User: The target is an acyl carrier protein from Holdemania: MIEKILAIITEVTGQPQLTLQTDLVRDLQLNSFDVVNIIIAFENEFGIEIETREIRHIQKIKDIADYLEKLGLHD

The starting minibinder is: SKRKLKKTVKKFRRELEELKEAFRKHPELAKELRPDAESLYIVVQVKIQIVKGLDLSDKEIREILEALEEVREEVFALMEDITKYLQAQ

Predicted structure:
């Protein structure tokens, strides 16, 4: 699960050496297009629809992992 | 499915109207409302990109896309109104 999350973000952003503690805005300085593309990639990969209110709580890569675990998408 | 997409448009419309009403009634909450409007903008844009990848020769799909684009423009307008209010403070 975690390795897949990191691979998706690396592919979209072109940035290697990501960790669960990487801040999506502060550390990666993503623009709006990057954020949309990351969300699309996750929705396609995991067959999910991310809710509006959940977007606000996603700041670090760990938050994505926690969200997917909450949806029952483990391991 | 077109049925699920139509429900999603209705949900986004409802969320947009709730934000507009919250800002109208409580403009002092503008700073808290701005991130909510931004989040809505993002998820609407995601859905627009997904729908653009569907069969656009289908009239219902085109109508869904048009409705999503309308919501996006209204969310953007709300974000601009909130920003102008904050700058005037």
């Amino acid at each position: 699960m975690i390795e897949k999350i990191l691979a998706i973000i690396t592919e979209v952003t072109g940035q290697p050496q990501l960790t669960l503690q990487t801040d999506l805005v502060r550390d990666l300085q993503l623009n709006s297009f990057d954020v949309v593309n990351i969300i699309i990639a996750f929705e396609n990969e995991f067959g999910i629809e991310i809710e509006t209110r959940e977007i606000r709580h996603i700041q670090k890569i760990k938050d994505i992992a926690d969200y997917l675990e909450k949806l029952g998408l483990h391991d | 499915s077109k049925r699920k997409l139509k429900k999603t448009v209705k949900k986004f419309r409802r969320e947009l109207e709730e934000l507009k009403e919250a800002f109208r009634k409580h403009p002092e909450l503008a700073k808290e409302l701005r991130p909510d409007a931004e989040s809505l903008y993002i998820v609407v844009q995601v859905k627009i990109q997904i729908v653009k990848g569907l069969d656009l020769s289908d009239k219902e799909i085109r109508e869904i896309l048009e409705a999503l684009e309308e919501v996006r423009e209204e969310v953007f307008a709300l974000m601009e109104d909130i920003t102008k209010y904050l700058q005037a403070q």

How does this design sit on the target?

Expert: The helical binder has no confidently predicted position on the target. All structures and binding effects here are computed, not measured.

User: Does predicted binding survive the binder substitution p.Ile50Phe intact?

Expert: No, it weakens. An aromatic ring replaces a branched side chain in the binder's second helix. Neither version docks reliably, so contacts cannot explain the loss.

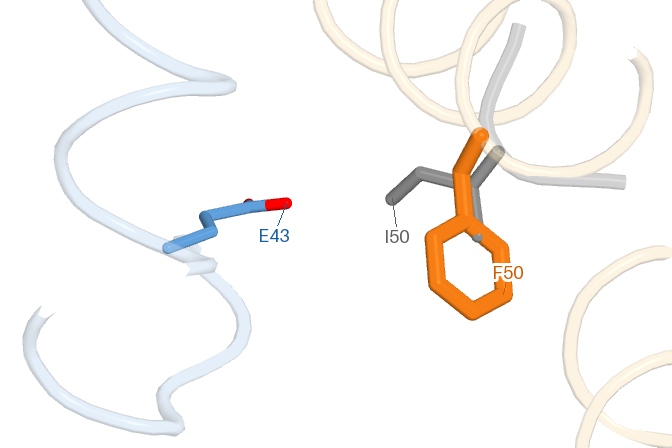
Binder p.Ile50Phe near target Glu43, with the old side chain gray, the new one orange and target residues blue. Here and below, any dashes link polar atoms that lie close in one sampled model; the discussion ignores those that don't recur across predictions.

User: What happens to affinity when p.Ser39Gln is introduced?

Expert: Predicted affinity falls. Glutamine offers a longer polar side chain in the second helix, but the placement stays uncertain and no partner can be assigned to it.

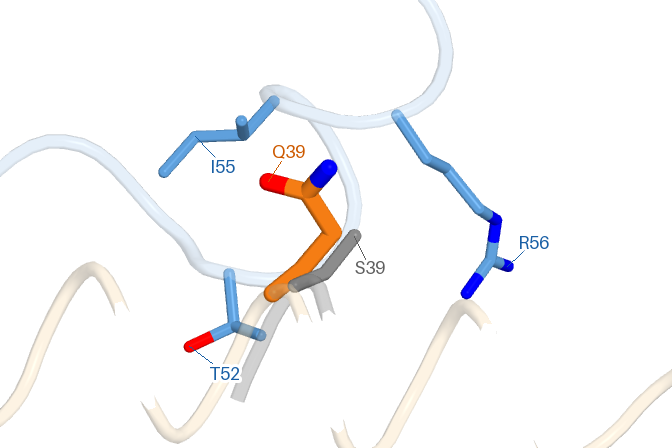
Binder p.Ser39Gln with target Thr52, Ile55 and Arg56.

User: How would p.Gln49Leu with p.Ile50Leu change engagement with the target?

Expert: The pair weakens modelled engagement. It makes this stretch of the second helix more hydrophobic without settling the binder anywhere.

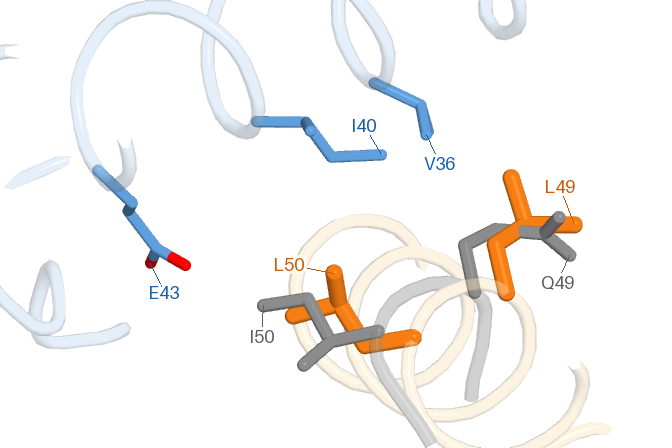
Binder p.Gln49Leu and p.Ile50Leu with target Val36, Ile40 and Glu43.

User: Does predicted binding hold up under p.Ile50Val?

Expert: Yes, it is about the same. Valine keeps isoleucine's branched shape with one carbon fewer, which may make it easier to tolerate than phenylalanine. Docking remains unresolved.

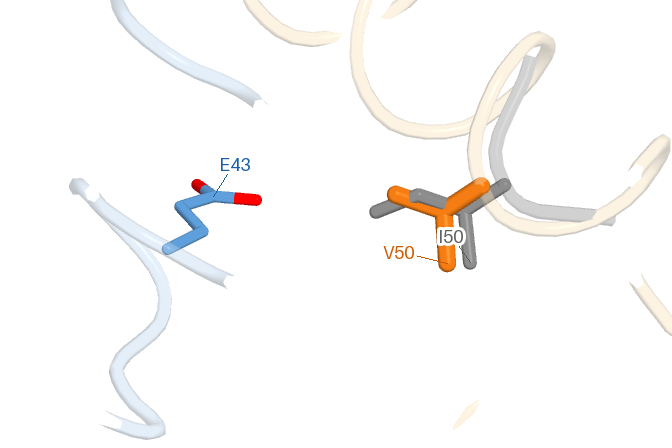
Binder p.Ile50Val near target Glu43.

User: What does p.Lys11Gln do to affinity?

Expert: Affinity is predicted to fall. The first helix loses a positive charge, which could matter against an acidic target, though there is no dependable pose to confirm that.

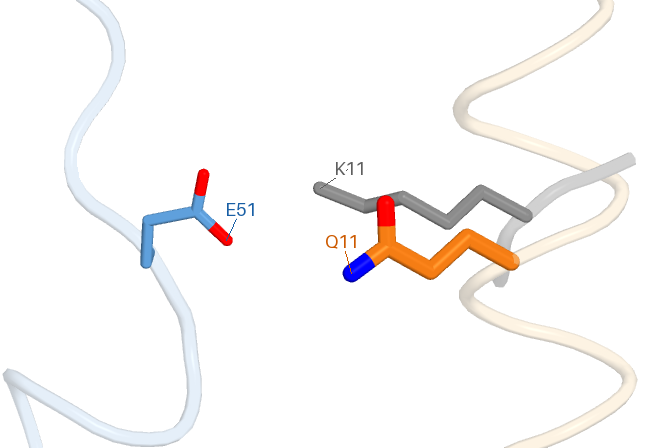
Binder p.Lys11Gln near target Glu51.

User: How would p.Lys11Phe with p.Pro35Ile change engagement?

Expert: They weaken it in the prediction. Hydrophobic side chains replace a charge in the first helix and a proline in the second. The binder still finds no clear site, and the two effects cannot be separated.

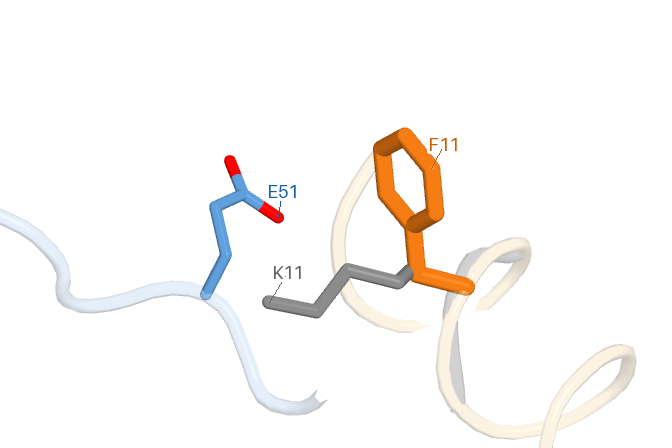
Binder p.Lys11Phe near target Glu51, with the old binder laid onto the new pose.

User: Does predicted binding survive p.Lys11Arg with p.Gln49Glu?

Expert: Yes, and it improves, making this design the parent, the one that further substitutions build on. A confident pose emerges. Binder Arg11 forms salt bridges with target Glu43 and Glu49, lies against that Glu49, and hydrogen bonds to the backbone of target Ile50. Arginine's broad guanidinium group can serve several acceptors at once. The binder's own Glu49 makes no lasting target contact, so arginine looks the likelier cause, although neither substitution is tested alone.

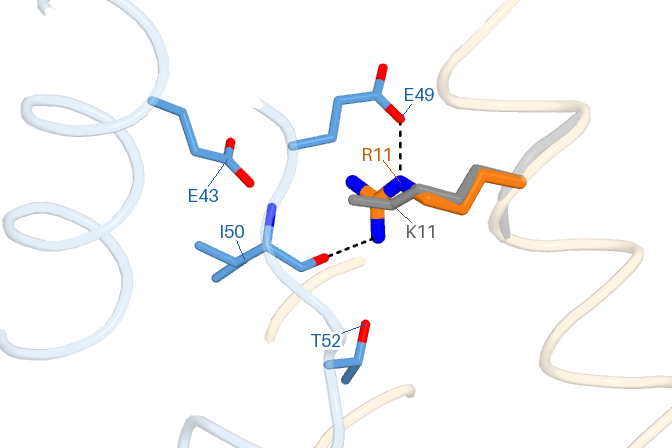
Binder p.Lys11Arg with target Glu43, Glu49, Ile50 and Thr52, with the old binder laid onto the new pose.

User: What happens to affinity with p.Leu40Ile and p.Ile50Ala?

Expert: Computed affinity falls. Binder residue 40 rests on target Thr52 either way, but Ala50 loses the contact that binder Ile50 has with target Ile40. Binder Lys47 now leans on that Ile40, and Arg11 gains a hydrogen bond to target Thr52. These gains apparently cannot offset the lost hydrophobic packing, though the change at 40 may also cost something.

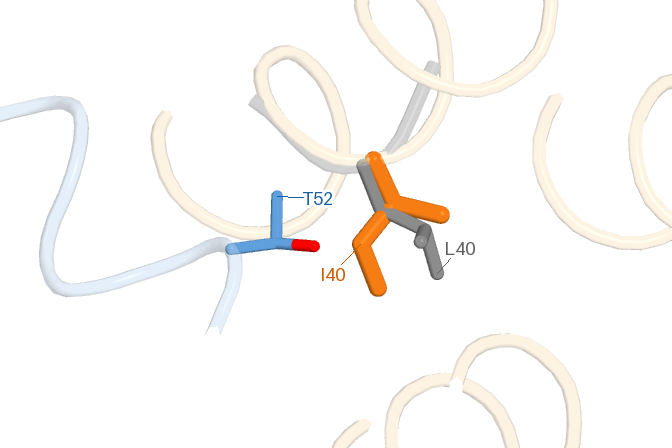
Binder p.Leu40Ile beside target Thr52.

User: How would p.Lys47Arg change engagement?

Expert: It greatly strengthens predicted engagement, and this becomes the parent. The lysine in the second helix only grazes target Ile40 and Glu43. Arginine packs against the first and forms a salt bridge with the second. Its extra reach and flat, charged tip seem well suited to a spot where a hydrophobic residue adjoins an acid.

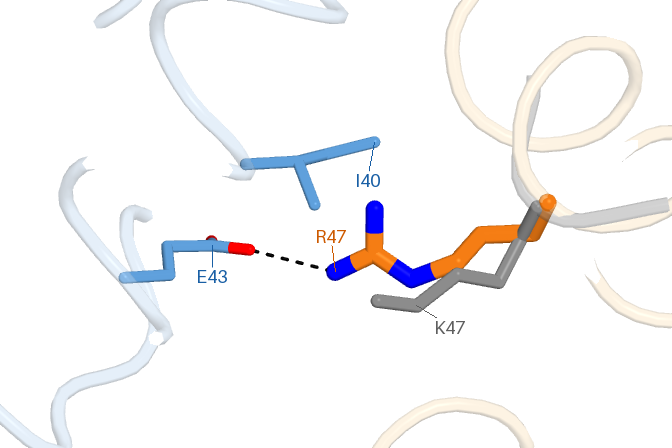
Binder p.Lys47Arg with target Ile40 and Glu43.

User: Is predicted binding preserved with p.Glu32Gln?

Expert: Yes, essentially intact, and the parent stays. Acid and amide alike merely brush target Arg56, so this charge in the second helix seems to contribute little.

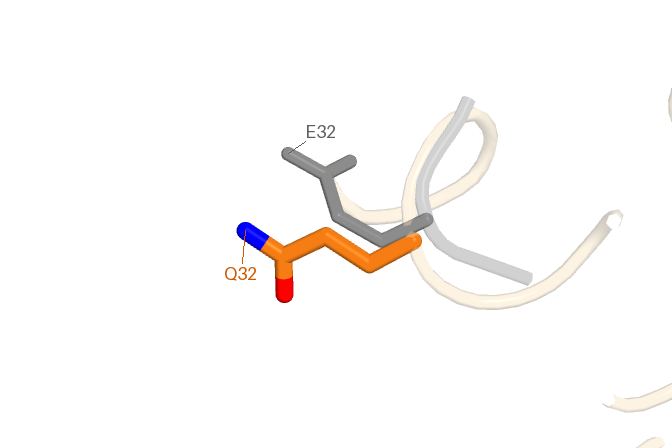
Binder p.Glu32Gln, with no target residue close enough to draw.

User: What happens to affinity when p.Leu19Ala and p.Glu32Gln come together?

Expert: Predicted affinity falls. Binder Gln32 loses even its faint touch on target Arg56, and residue 19 has no steady target contact in either form. Since p.Glu32Gln alone is neutral, suspicion falls on p.Leu19Ala, perhaps because leucine supports the binder's own fold.

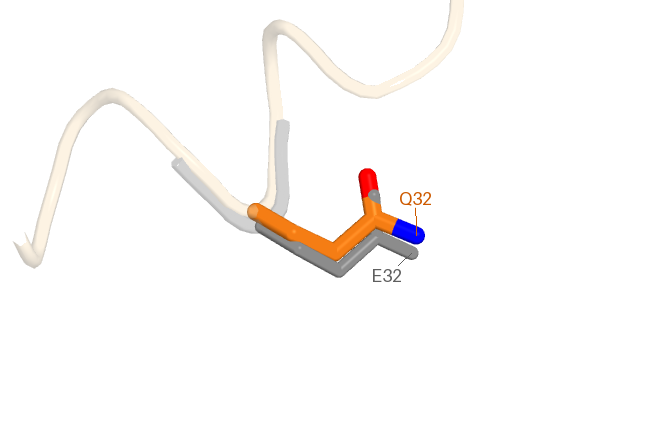
Binder p.Glu32Gln in the double substitution, with no target residue close enough to draw.

User: How would p.Lys59Pro change engagement?

Expert: It leaves modelled engagement about unchanged and is not carried forward. This position in the third helix holds no target contact as lysine or proline.

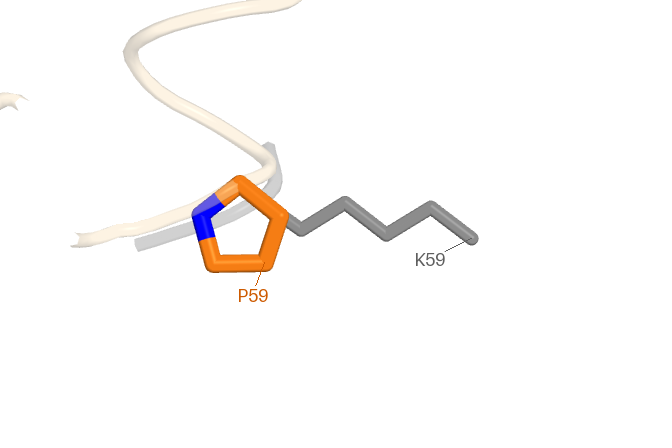
Binder p.Lys59Pro, with no target residue close enough to draw.

User: Does predicted binding withstand p.Arg11Glu with p.Asp36Lys?

Expert: No, it weakens sharply, and the confident pose is lost. In the parent, binder Arg11 pairs with target Glu43 and Glu49, and binder Asp36 with target Arg56. Reversing both charges would put like against like at each site, a plausible cause, though their shares are unknown.

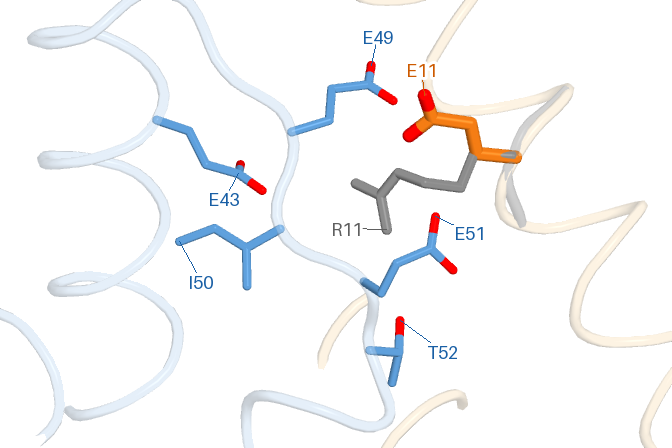
Binder p.Arg11Glu with target Glu43, Glu49, Ile50, Glu51 and Thr52, with the variant laid onto the parent's pose.

User: What does p.Arg14Phe do to affinity?

Expert: Predicted affinity falls steeply. Arg14, in the first helix, forms a salt bridge with target Glu51, whereas phenylalanine finds no stable partner. The damage spreads: binder Lys7 leaves target Glu49, and Arg11 loses target Glu43 and the Ile50 backbone. This suggests that the helix's contacts depend on one another.

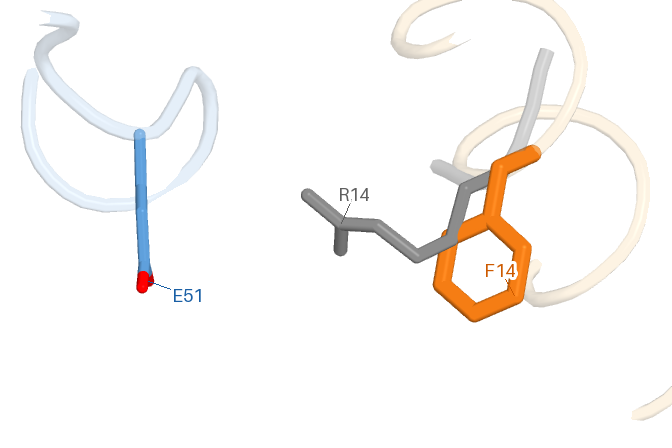
Binder p.Arg14Phe near target Glu51.

User: How would p.Ser39Gln with p.Ile42Thr change engagement?

Expert: They strengthen predicted engagement, giving a new parent. Binder Ser39 touches only target Arg56, while Gln39 also reaches Thr52 and Ile55. Binder Thr42 keeps isoleucine's contacts with target Ser32 and Phe33, using a smaller, more polar side chain. Glutamine's wider coverage may help, but it fares worse alone in the undocked starting design, so the credit stays with the pair in this setting.

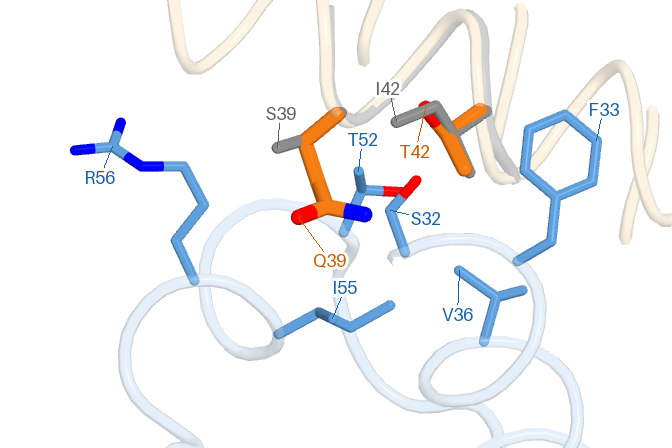
Binder p.Ser39Gln and p.Ile42Thr with target Ser32, Phe33, Val36, Thr52, Ile55 and Arg56.

User: Does predicted binding survive p.Thr8Ile with p.Arg47Trp?

Expert: No, it weakens greatly, and the binder no longer docks with confidence. Binder Thr8 hydrogen bonds to target Glu49, and isoleucine has no hydroxyl to offer. Tryptophan might cover target Ile40, but cannot replace Arg47's salt bridge to target Glu43. Either loss could be responsible.

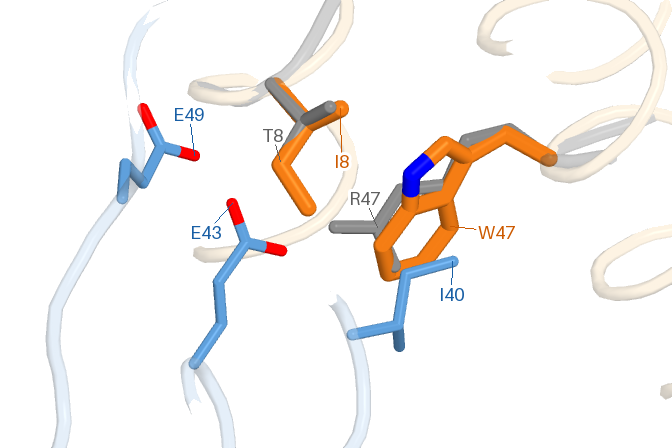
Binder p.Arg47Trp and p.Thr8Ile with target Ile40, Glu43 and Glu49, with the variant laid onto the parent's pose.

User: What happens to affinity with p.Arg14Asn?

Expert: It is expected to fall. Short, neutral asparagine gives up the salt bridge to target Glu51. Binder Glu15 also loses its packing on target Thr52, along with an unfavorable approach to Glu51. With both an aromatic and a polar replacement faring worse, position 14 appears to need reach and positive charge.

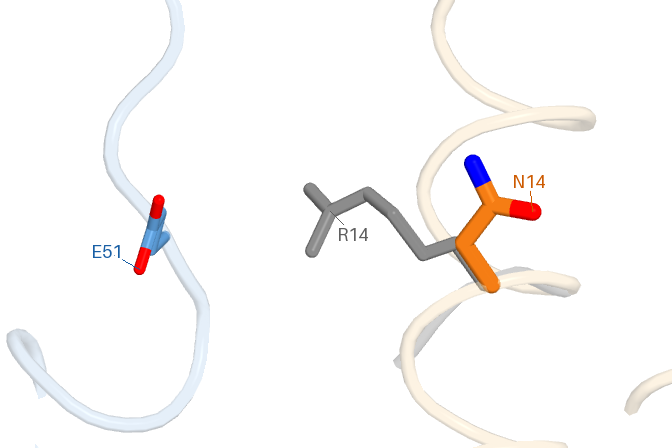
Binder p.Arg14Asn near target Glu51.

User: How would p.Arg11Ala with p.Phe12Tyr change engagement?

Expert: They weaken modelled engagement severely. Alanine keeps none of Arg11's contacts with target Glu43, Glu49 and Ile50. Binder Lys7 and Thr8 also let go of target Glu49, and Arg14 of Glu51. Binder Tyr12 settles against target Thr52, which phenylalanine only skims, and binder Glu15 gains packing and a salt bridge with target Arg53. Those additions seem a poor trade for the arginine's network, although the two substitutions are not tested separately.

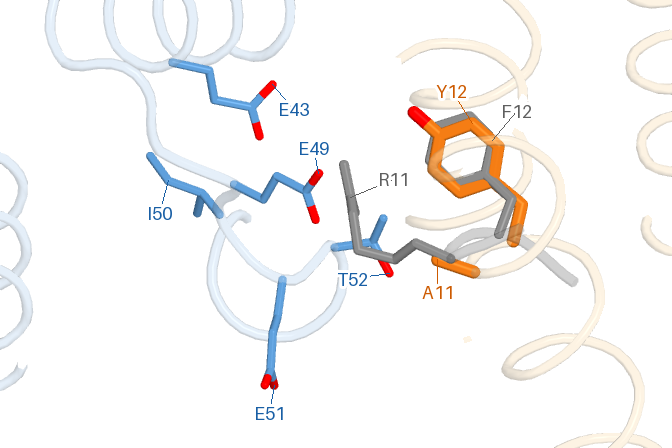
Binder p.Arg11Ala and p.Phe12Tyr with target Glu43, Glu49, Ile50, Glu51 and Thr52.

User: Which design is best overall?

Expert: The one carrying p.Lys11Arg, p.Ser39Gln, p.Ile42Thr, p.Lys47Arg and p.Gln49Glu. It has a confident interface and is predicted to bind far better than the start.

Its sequence is: SKRKLKKTVKRFRRELEELKEAFRKHPELAKELRPDAEQLYTVVQVRIEIVKGLDLSDKEIREILEALEEVREEVFALMEDITKYLQAQ

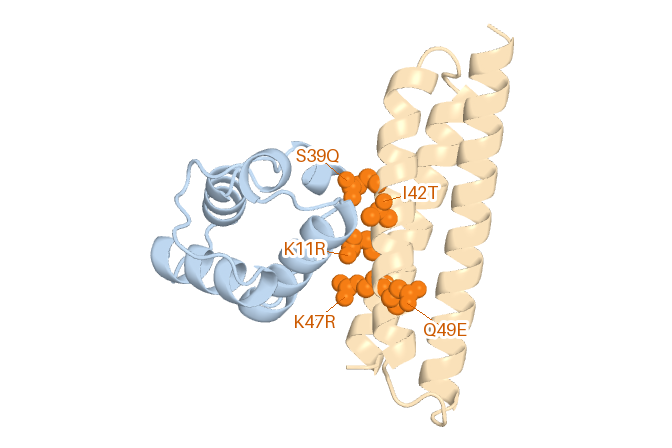
The final complex, with the target pale blue, the binder pale orange and side chains that differ from the start as orange spheres.

User: What does this target want from a binder?

Expert: The predictions favor long, positive side chains facing its acidic patch. Binder Arg11 engages target Glu43, Glu49 and the Ile50 backbone, Arg14 pairs with Glu51, and Arg47 spans Ile40 and Glu43. Binder Lys7 and a hydrogen-bonding Thr8 add to the hold on target Glu49. Target Arg56 takes the opposite charge, supplied by binder Asp36, with Pro35 resting alongside.

Elsewhere, the favored design relies mostly on packing. Binder Gln39 covers target Thr52, Ile55 and Arg56, while binder Leu40 and Val43 meet Thr52 and Glu15 hydrogen bonds to it. Binder Thr42, Val43, Gln45 and Val46 lie along the target's Ser32, Phe33 and Val36 surface.

The predictions argue against replacing the three interface arginines with neutral side chains, reversing the paired charges, or trimming hydrophobic residues such as binder Leu19 and Ile50 to alanine, though several of these lessons rest on double substitutions. The changes tried at binder positions 32 and 59 make little difference.